# Nanobody substitutions against a PTS EIIB domain

The binder covers a surface formed by the target's N-terminal strand, several nearby loops, and the end of its C-terminal helix with the tail that follows. The target is a PTS EIIB type-3 domain-containing protein from Lacticaseibacillus, and the binder is a nanobody. All structures and binding effects described here are computed, not measured.

Target sequence: MSKILLMCAGGMSTSILAKRMQQASKDLGREDVIVARPAADTRNRLLNEKPDVLLIGPQIRFMLSQIQSAAEGFDLPITVMPNHDYGTMNGEAIMALAIKLMTEPKNA

Starting nanobody: QVQLVESGGALVQPGGSLRLSCAASGFSVSNSRMRWYRQAPGKEREWVAGMSRSGRDTSYEDSVKGRFTISRDDARNTVYLQMNSLKPEDTAVYYCNVNPDRPYWGQGTQVTVSS

Co-folded model of the target and the binder:
């Protein structure tokens, strides 16, 4: 159904978060696809995967401007995941954030 | 090439209903984030409703929640706004919107709710 792309620093925490978000999607009766990718080659990744929302890990917040620039021309909501939800790997909260971003207007 | 044409606006009494249409061309509504906005006289354009690219998720501005419903017909490449329980405060020009690379707007359709 919808594709949620996580760009994180990587490691076990990212895999656990993606799995918990997949479970939260199933618990909501959804079939969303959650994939985690490194923050490299962003524009080609967006062109190939065409995600509905892009969530940035807080550890790579410093890359936000670079990622937003690479995403120019996409109608793609992009945000940095809240520190507390990422740190606790709260898949339900981050899944809810992703759903909200898919429908609400950009900051304009 | 992207074009949006709104229609269905009318004069209606309070409590009435209308369905607005947004006929799209130059892109597919079935793979786009579609939105409705409105602009009342002397006010800024405000967001009313949105639909996710998949069409699964919708959201609404608080004052219309429960009264308005966004939907789409992929085969006709058209987006709708069903407006029920209309109030004088809903009087505005209604616009649909898509933003594939930049915002595109239709010409708008006038909705007037008055006795």

Numbering is sequential along each chain rather than by an antibody scheme. At the outset, binder R33 and R35 in CDR1 form salt bridges with target D75. In CDR2, R53 pairs with target D52, and D57 with target R30. Each variant is compared with its parent, the best design up to that point.

## S54W and R56K

Together, these CDR2 substitutions are predicted to diminish binding. In the parent, S54 grazes target S2, while R56 lies against target R30 and hydrogen-bonds to the backbone of target G29. The variant has no reliable pose, so the cause is unclear.

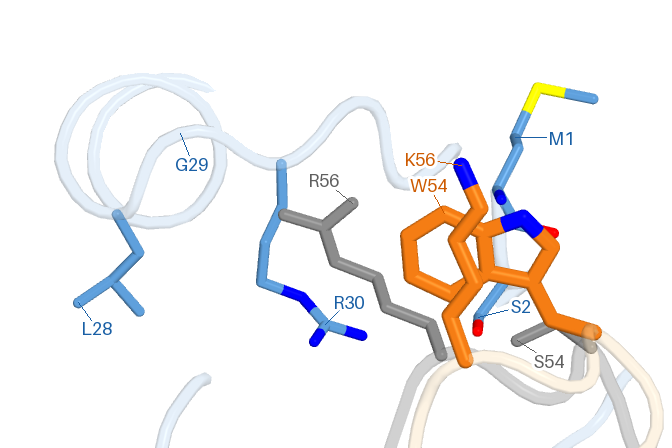
S54W and R56K near target S2, G29 and R30, with old side chains gray, new ones orange and target residues blue. Here and below, any dashes link polar atoms that lie close in one sampled model; the text follows the consensus of the predictions, so the two can differ.

## R56P, D57K and T58N

This CDR2 variant is predicted to destabilize the complex severely. No dependable pose emerges, but D57K plausibly turns the attraction to target R30 into repulsion. Proline also lacks R56's hydrogen-bond donors, while T58 has little contact to lose.

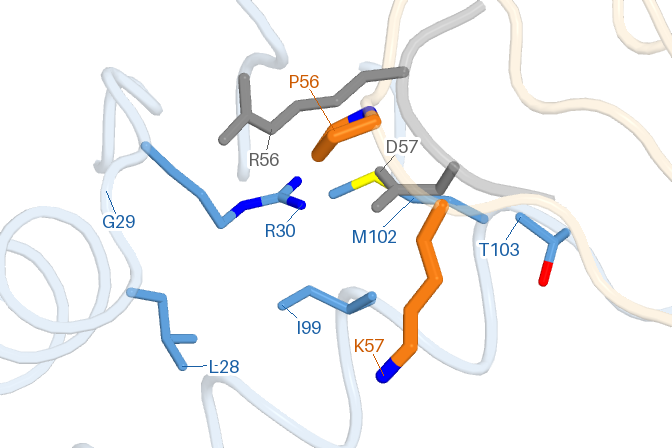
R56P and D57K laid onto the parent's pose, near target G29, R30 and I99.

## S54T and D101N

S54T, combined with D101N in CDR3, is predicted to boost binding greatly. T54 brushes target M1 as well as S2, and position 101 still only skims target G73. Binder R53 loses a hydrogen bond to the backbone of target K50. These small shifts do not explain the gain. The variant becomes the parent.

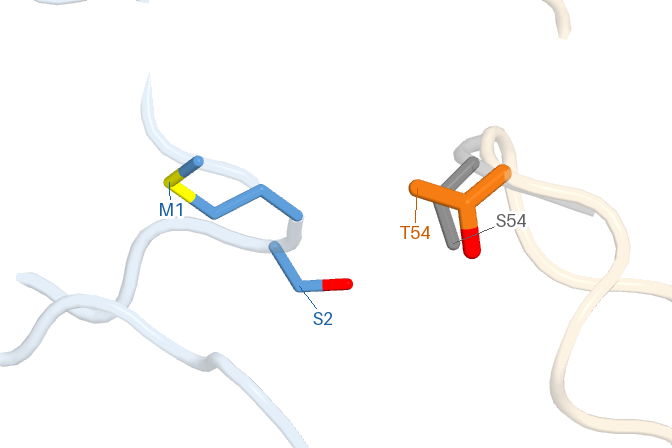
S54T beside target M1 and S2.

## T54D and N99L

Here the substitutions are predicted to diminish binding sharply. Binder D54 gains hydrogen bonds to target S2 and the M1 backbone. In CDR3, however, L99 loses most of asparagine's packing against target D75, and binder R33 releases the backbone of target D52. The new bonds may not repay those losses.

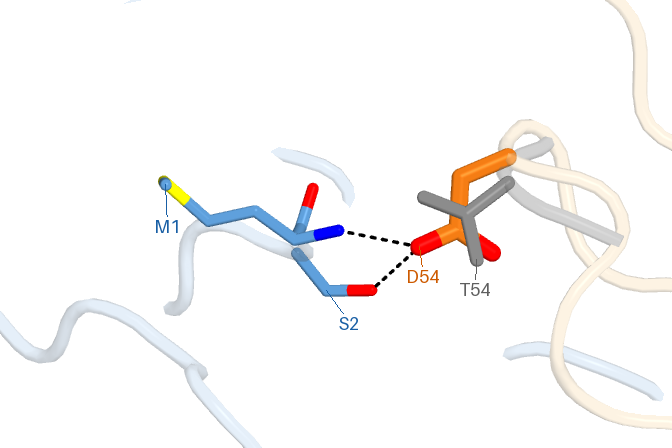
T54D beside target M1 and S2.

## R56K and S59T

A large drop in binding is predicted for this pair. T59 retains serine's hydrogen bond to target T103 and adds packing, but K56 makes no lasting contact. Preserving the positive charge does not preserve arginine's hold on target G29 and R30.

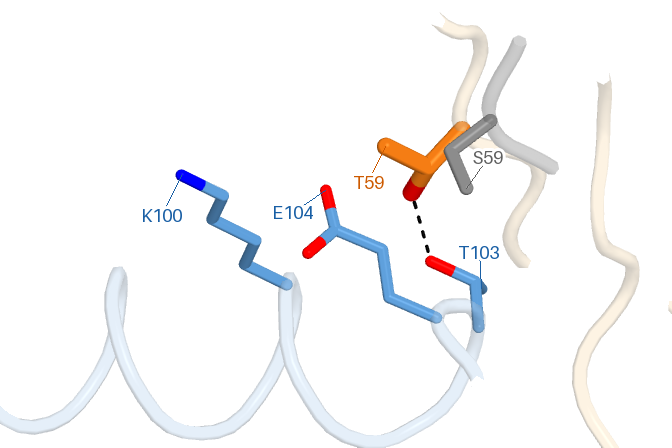
S59T near target K100, T103 and E104.

## G50A and R53K

These CDR2 substitutions are predicted to destabilize the complex markedly. K53 keeps the salt bridge to target D52 but loses the parent's hydrogen bond to the backbone of target M1, suggesting that arginine's branched tip matters. A50 presses on target T103, whose backbone gains a hydrogen bond from binder S59, while framework W47 loses contact with target E104.

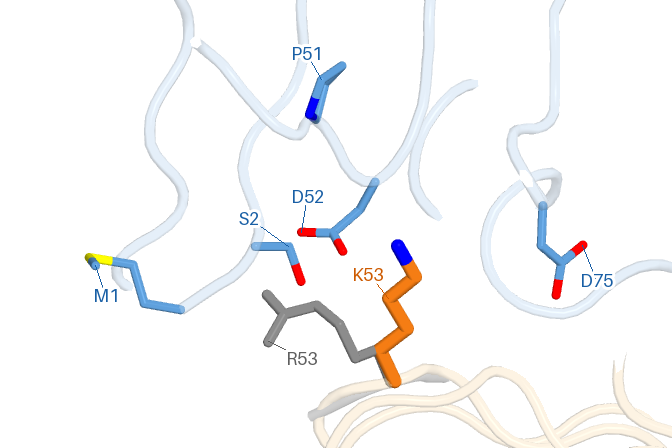
R53K near target M1, D52 and D75.

## T58S, N99F and N101E

The combination is predicted to boost binding. Where N99 rests only on target D75, F99 spreads across target G73, F74 and D75. Positions 58 and 101 stay peripheral, so the broad aromatic ring is the likeliest contributor, though it is not tested alone. All three substitutions carry forward.

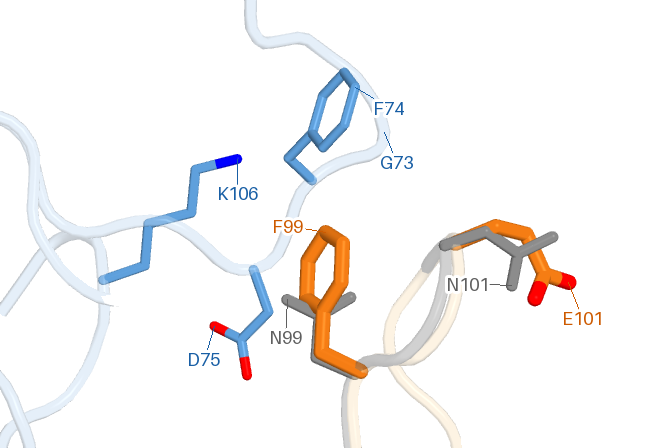
N99F and N101E near target G73, F74, D75 and K106.

## R35A, D57E and E101A

Predicted binding falls steeply with this set, and no credible pose results. Alanine removes the side chain that pairs with target D75 and rests on target P105, while glutamate lengthens the acid facing target R30. Either could matter more than trimming E101, which merely borders target G73.

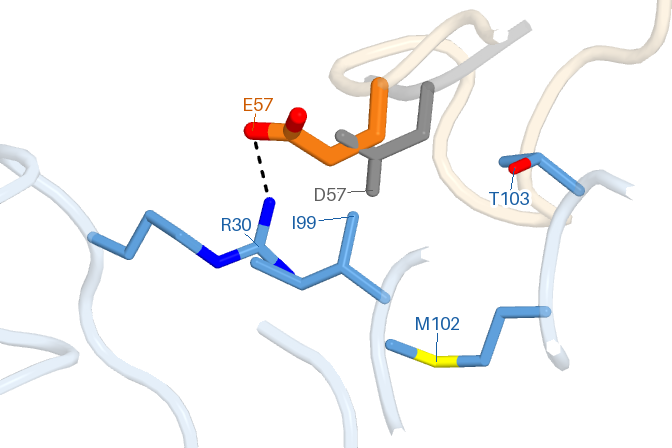
D57E near target R30, I99, M102 and T103.

## R53S and D57V

This pair is predicted to destabilize the complex greatly. The variant cannot be placed reliably, but neither new side chain is charged, which rules out the parent's salt bridges to target D52 and R30.

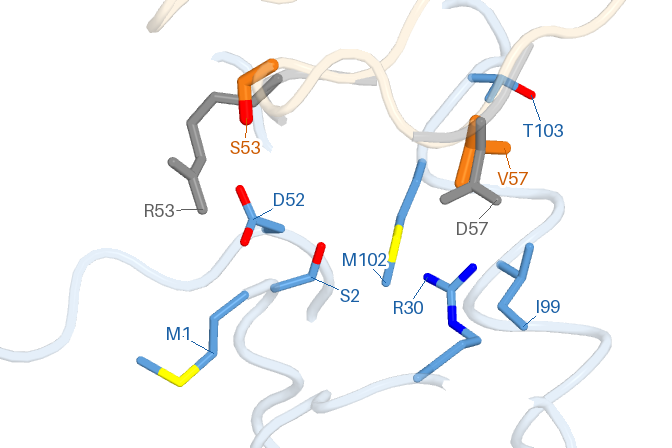
R53S and D57V laid onto the parent's pose, near target M1, R30 and D52.

## T54H and D57E

These substitutions are predicted to diminish binding substantially. E57 still pairs with target R30, and H54 now packs against target M1 and hydrogen-bonds to its backbone. Meanwhile, binder R53 loses its own bond to that backbone, and binder R56 comes off target R30. The larger side chains may displace their neighbors.

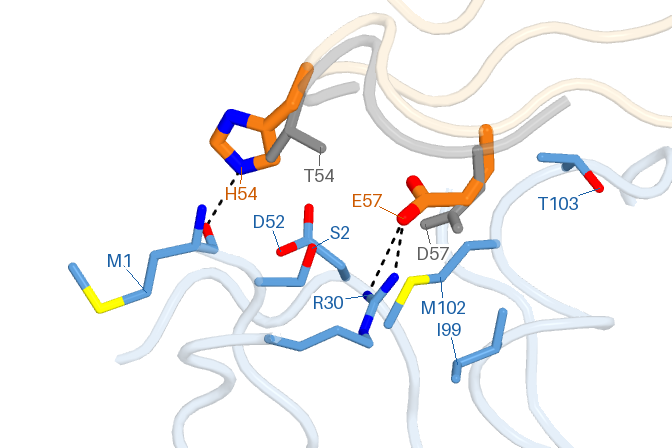
T54H and D57E near target M1, S2 and R30.

## S59G and P100V

This variant is predicted to stabilize the complex. G59 gives up serine's hydrogen bond to target T103, and V100 in CDR3 loses proline's faint contact with target G73. Contacts do not account for the improvement, although both substitutions could free the backbone to settle differently. This is the new parent.

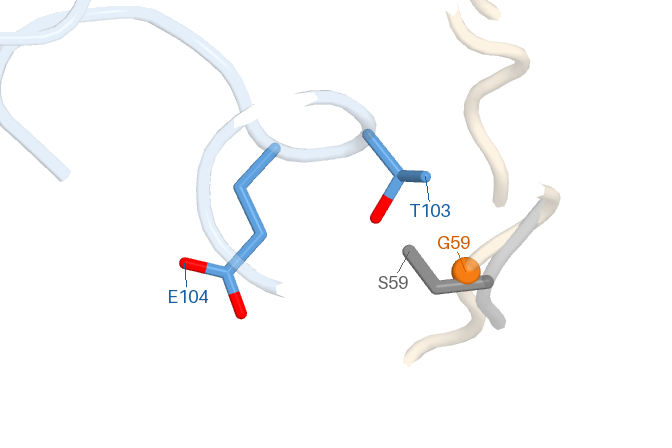
S59G beside target T103 and E104.

## G50P and R53P

The prolines are predicted to diminish binding drastically, and the pose becomes uncertain. P53 cannot reproduce arginine's bonds to target M1 and D52. Replacing flexible G50, next to target T103, may also distort CDR2.

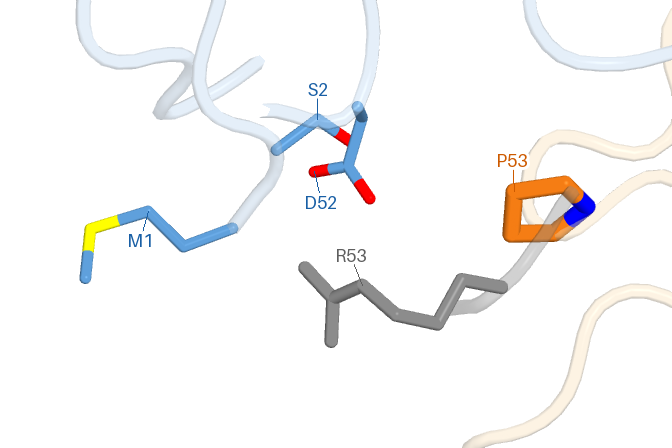
R53P laid onto the parent's pose, near target M1, S2 and D52.

## S52N and R53F

Strong destabilization is predicted for this pair, which yields no trustworthy pose. Phenylalanine offers no charge to target D52, and asparagine may fit poorly where the smaller S52 sits against target M102.

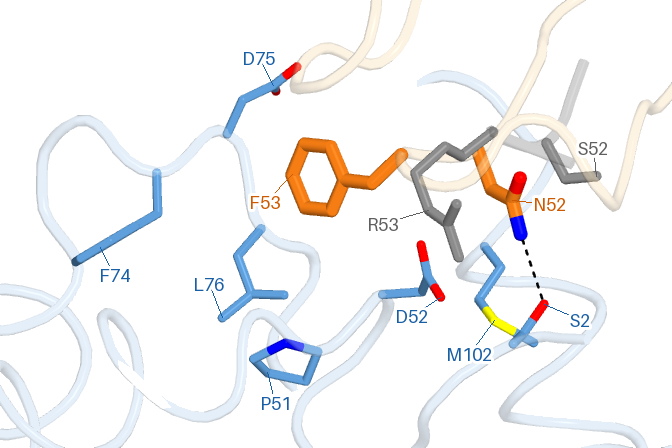
S52N and R53F near target D52, D75 and M102.

## G50N, R56Y and S58Y

This set is predicted to diminish binding considerably. N50 gains packing and a backbone hydrogen bond at target T103, while position 58 stays marginal. Y56 abandons target G29 and R30, and binder S52 leaves target M102. Added bulk may shift CDR2 out of place.

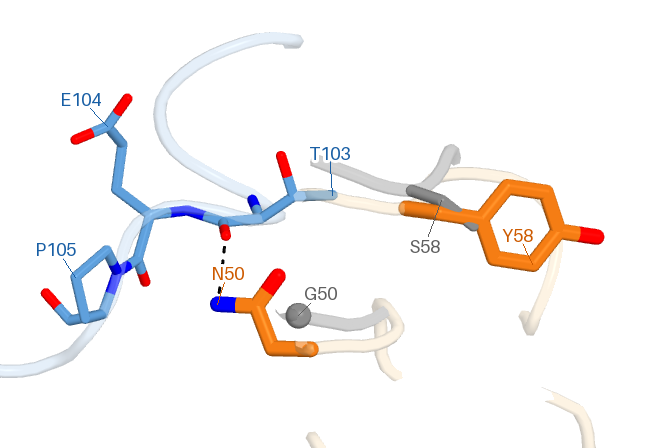
G50N and S58Y near target T103, E104 and P105.

## R53L and F99T

Together these are predicted to destabilize the complex heavily. With no reliable pose, the explanation rests on chemistry: leucine cannot pair with target D52, and threonine is probably too small to cover target G73 through D75 as phenylalanine does.

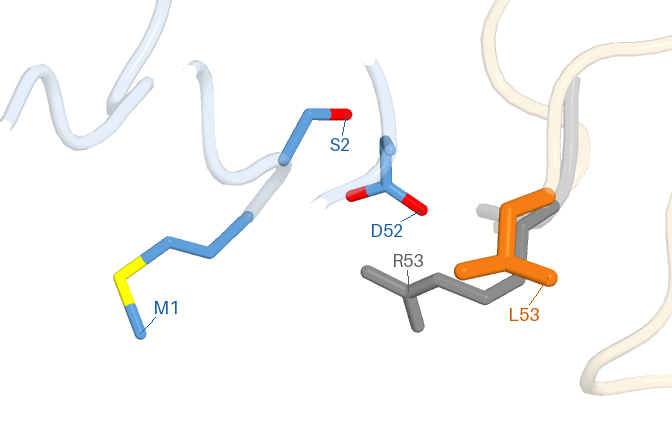
R53L laid onto the parent's pose, near target M1, S2 and D52.

## G50Q, S52L and F99R

The variant is predicted to bind far more weakly, and its placement is unresolved. Q50 and L52 may crowd target T103 and M102. Arginine at 99 could in principle pair with target D75, but it sacrifices the aromatic ring that covers that loop.

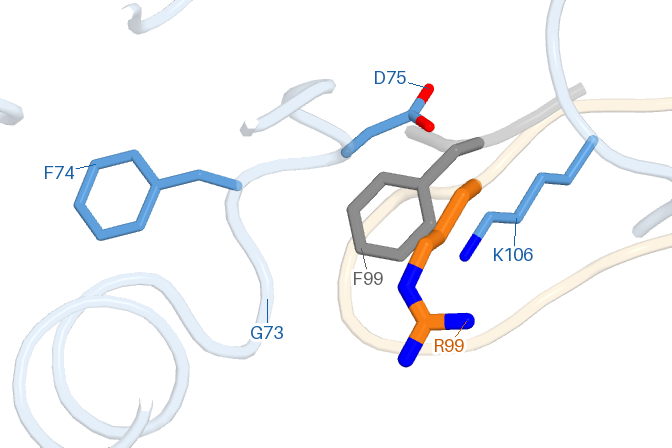
F99R near target G73, F74, D75 and K106.

## R35I and R56Q

This pair is predicted to stabilize the complex. I35 trades the salt bridge with target D75 for nonpolar packing on target P105. Q56 loses the bond to target G29 but stays against target R30, plausibly without arginine's charge repulsion. Binder R33 gains packing on target M102, and binder F99 on target K106. The separate contributions are unknown, and both substitutions are kept.

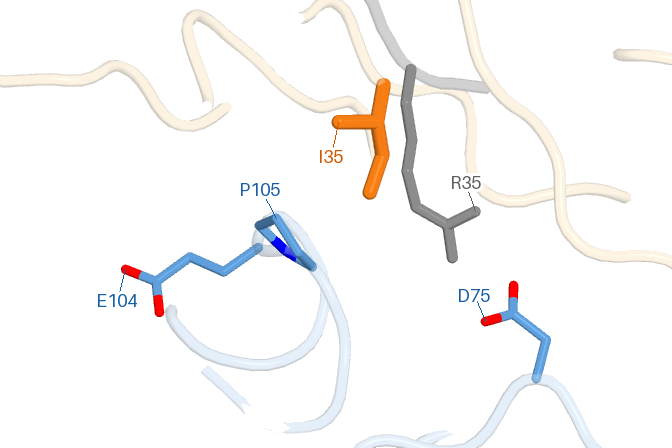
R35I near target D75, E104 and P105.

## The resulting design

That last variant is the best overall, with a confidently modelled interface and much stronger predicted binding than the starting nanobody. It carries R35I, S54T, R56Q, T58S, S59G, N99F, P100V and D101E.

Final nanobody: QVQLVESGGALVQPGGSLRLSCAASGFSVSNSRMIWYRQAPGKEREWVAGMSRTGQDSGYEDSVKGRFTISRDDARNTVYLQMNSLKPEDTAVYYCNVFVERPYWGQGTQVTVSS

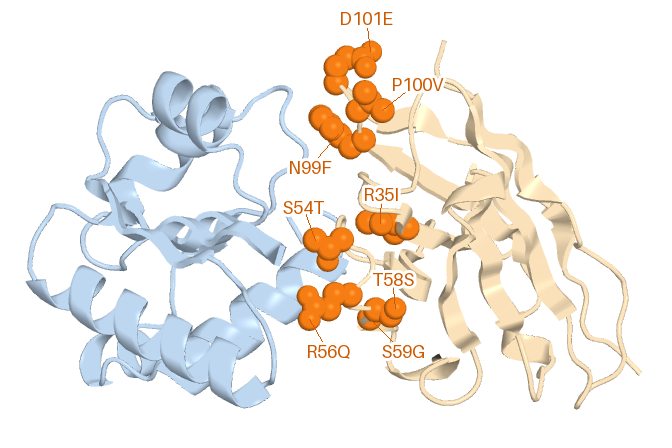
The final complex, with the target pale blue, the binder pale orange and side chains that differ from the start as orange spheres.

## What this target wants from a binder

The predictions favor arginine at binder 53, bridging target D52 and the M1 backbone, and aspartate at 57, pairing with target R30 and resting on target I99. Every variant replacing either fares much worse, even with the charge conserved, though always alongside other substitutions. Binder R33, never varied, pairs with target D75 and hydrogen-bonds to the backbone of target M102 and E104.

Around these polar anchors, the models favor packing: phenylalanine at binder 99 over target G73 through D75 and K106, and isoleucine at 35 joining framework Y37 and W47 on target P105. At binder 56, neutral glutamine appears to suit target R30 better than lysine, proline or tyrosine does.

Elsewhere in CDR2, the predictions favor compact residues: G50, S52, T54 and G59. They argue against adding bulk beside target M102 and T103, placing prolines in this loop, or gaining hydrogen bonds at the expense of neighboring contacts.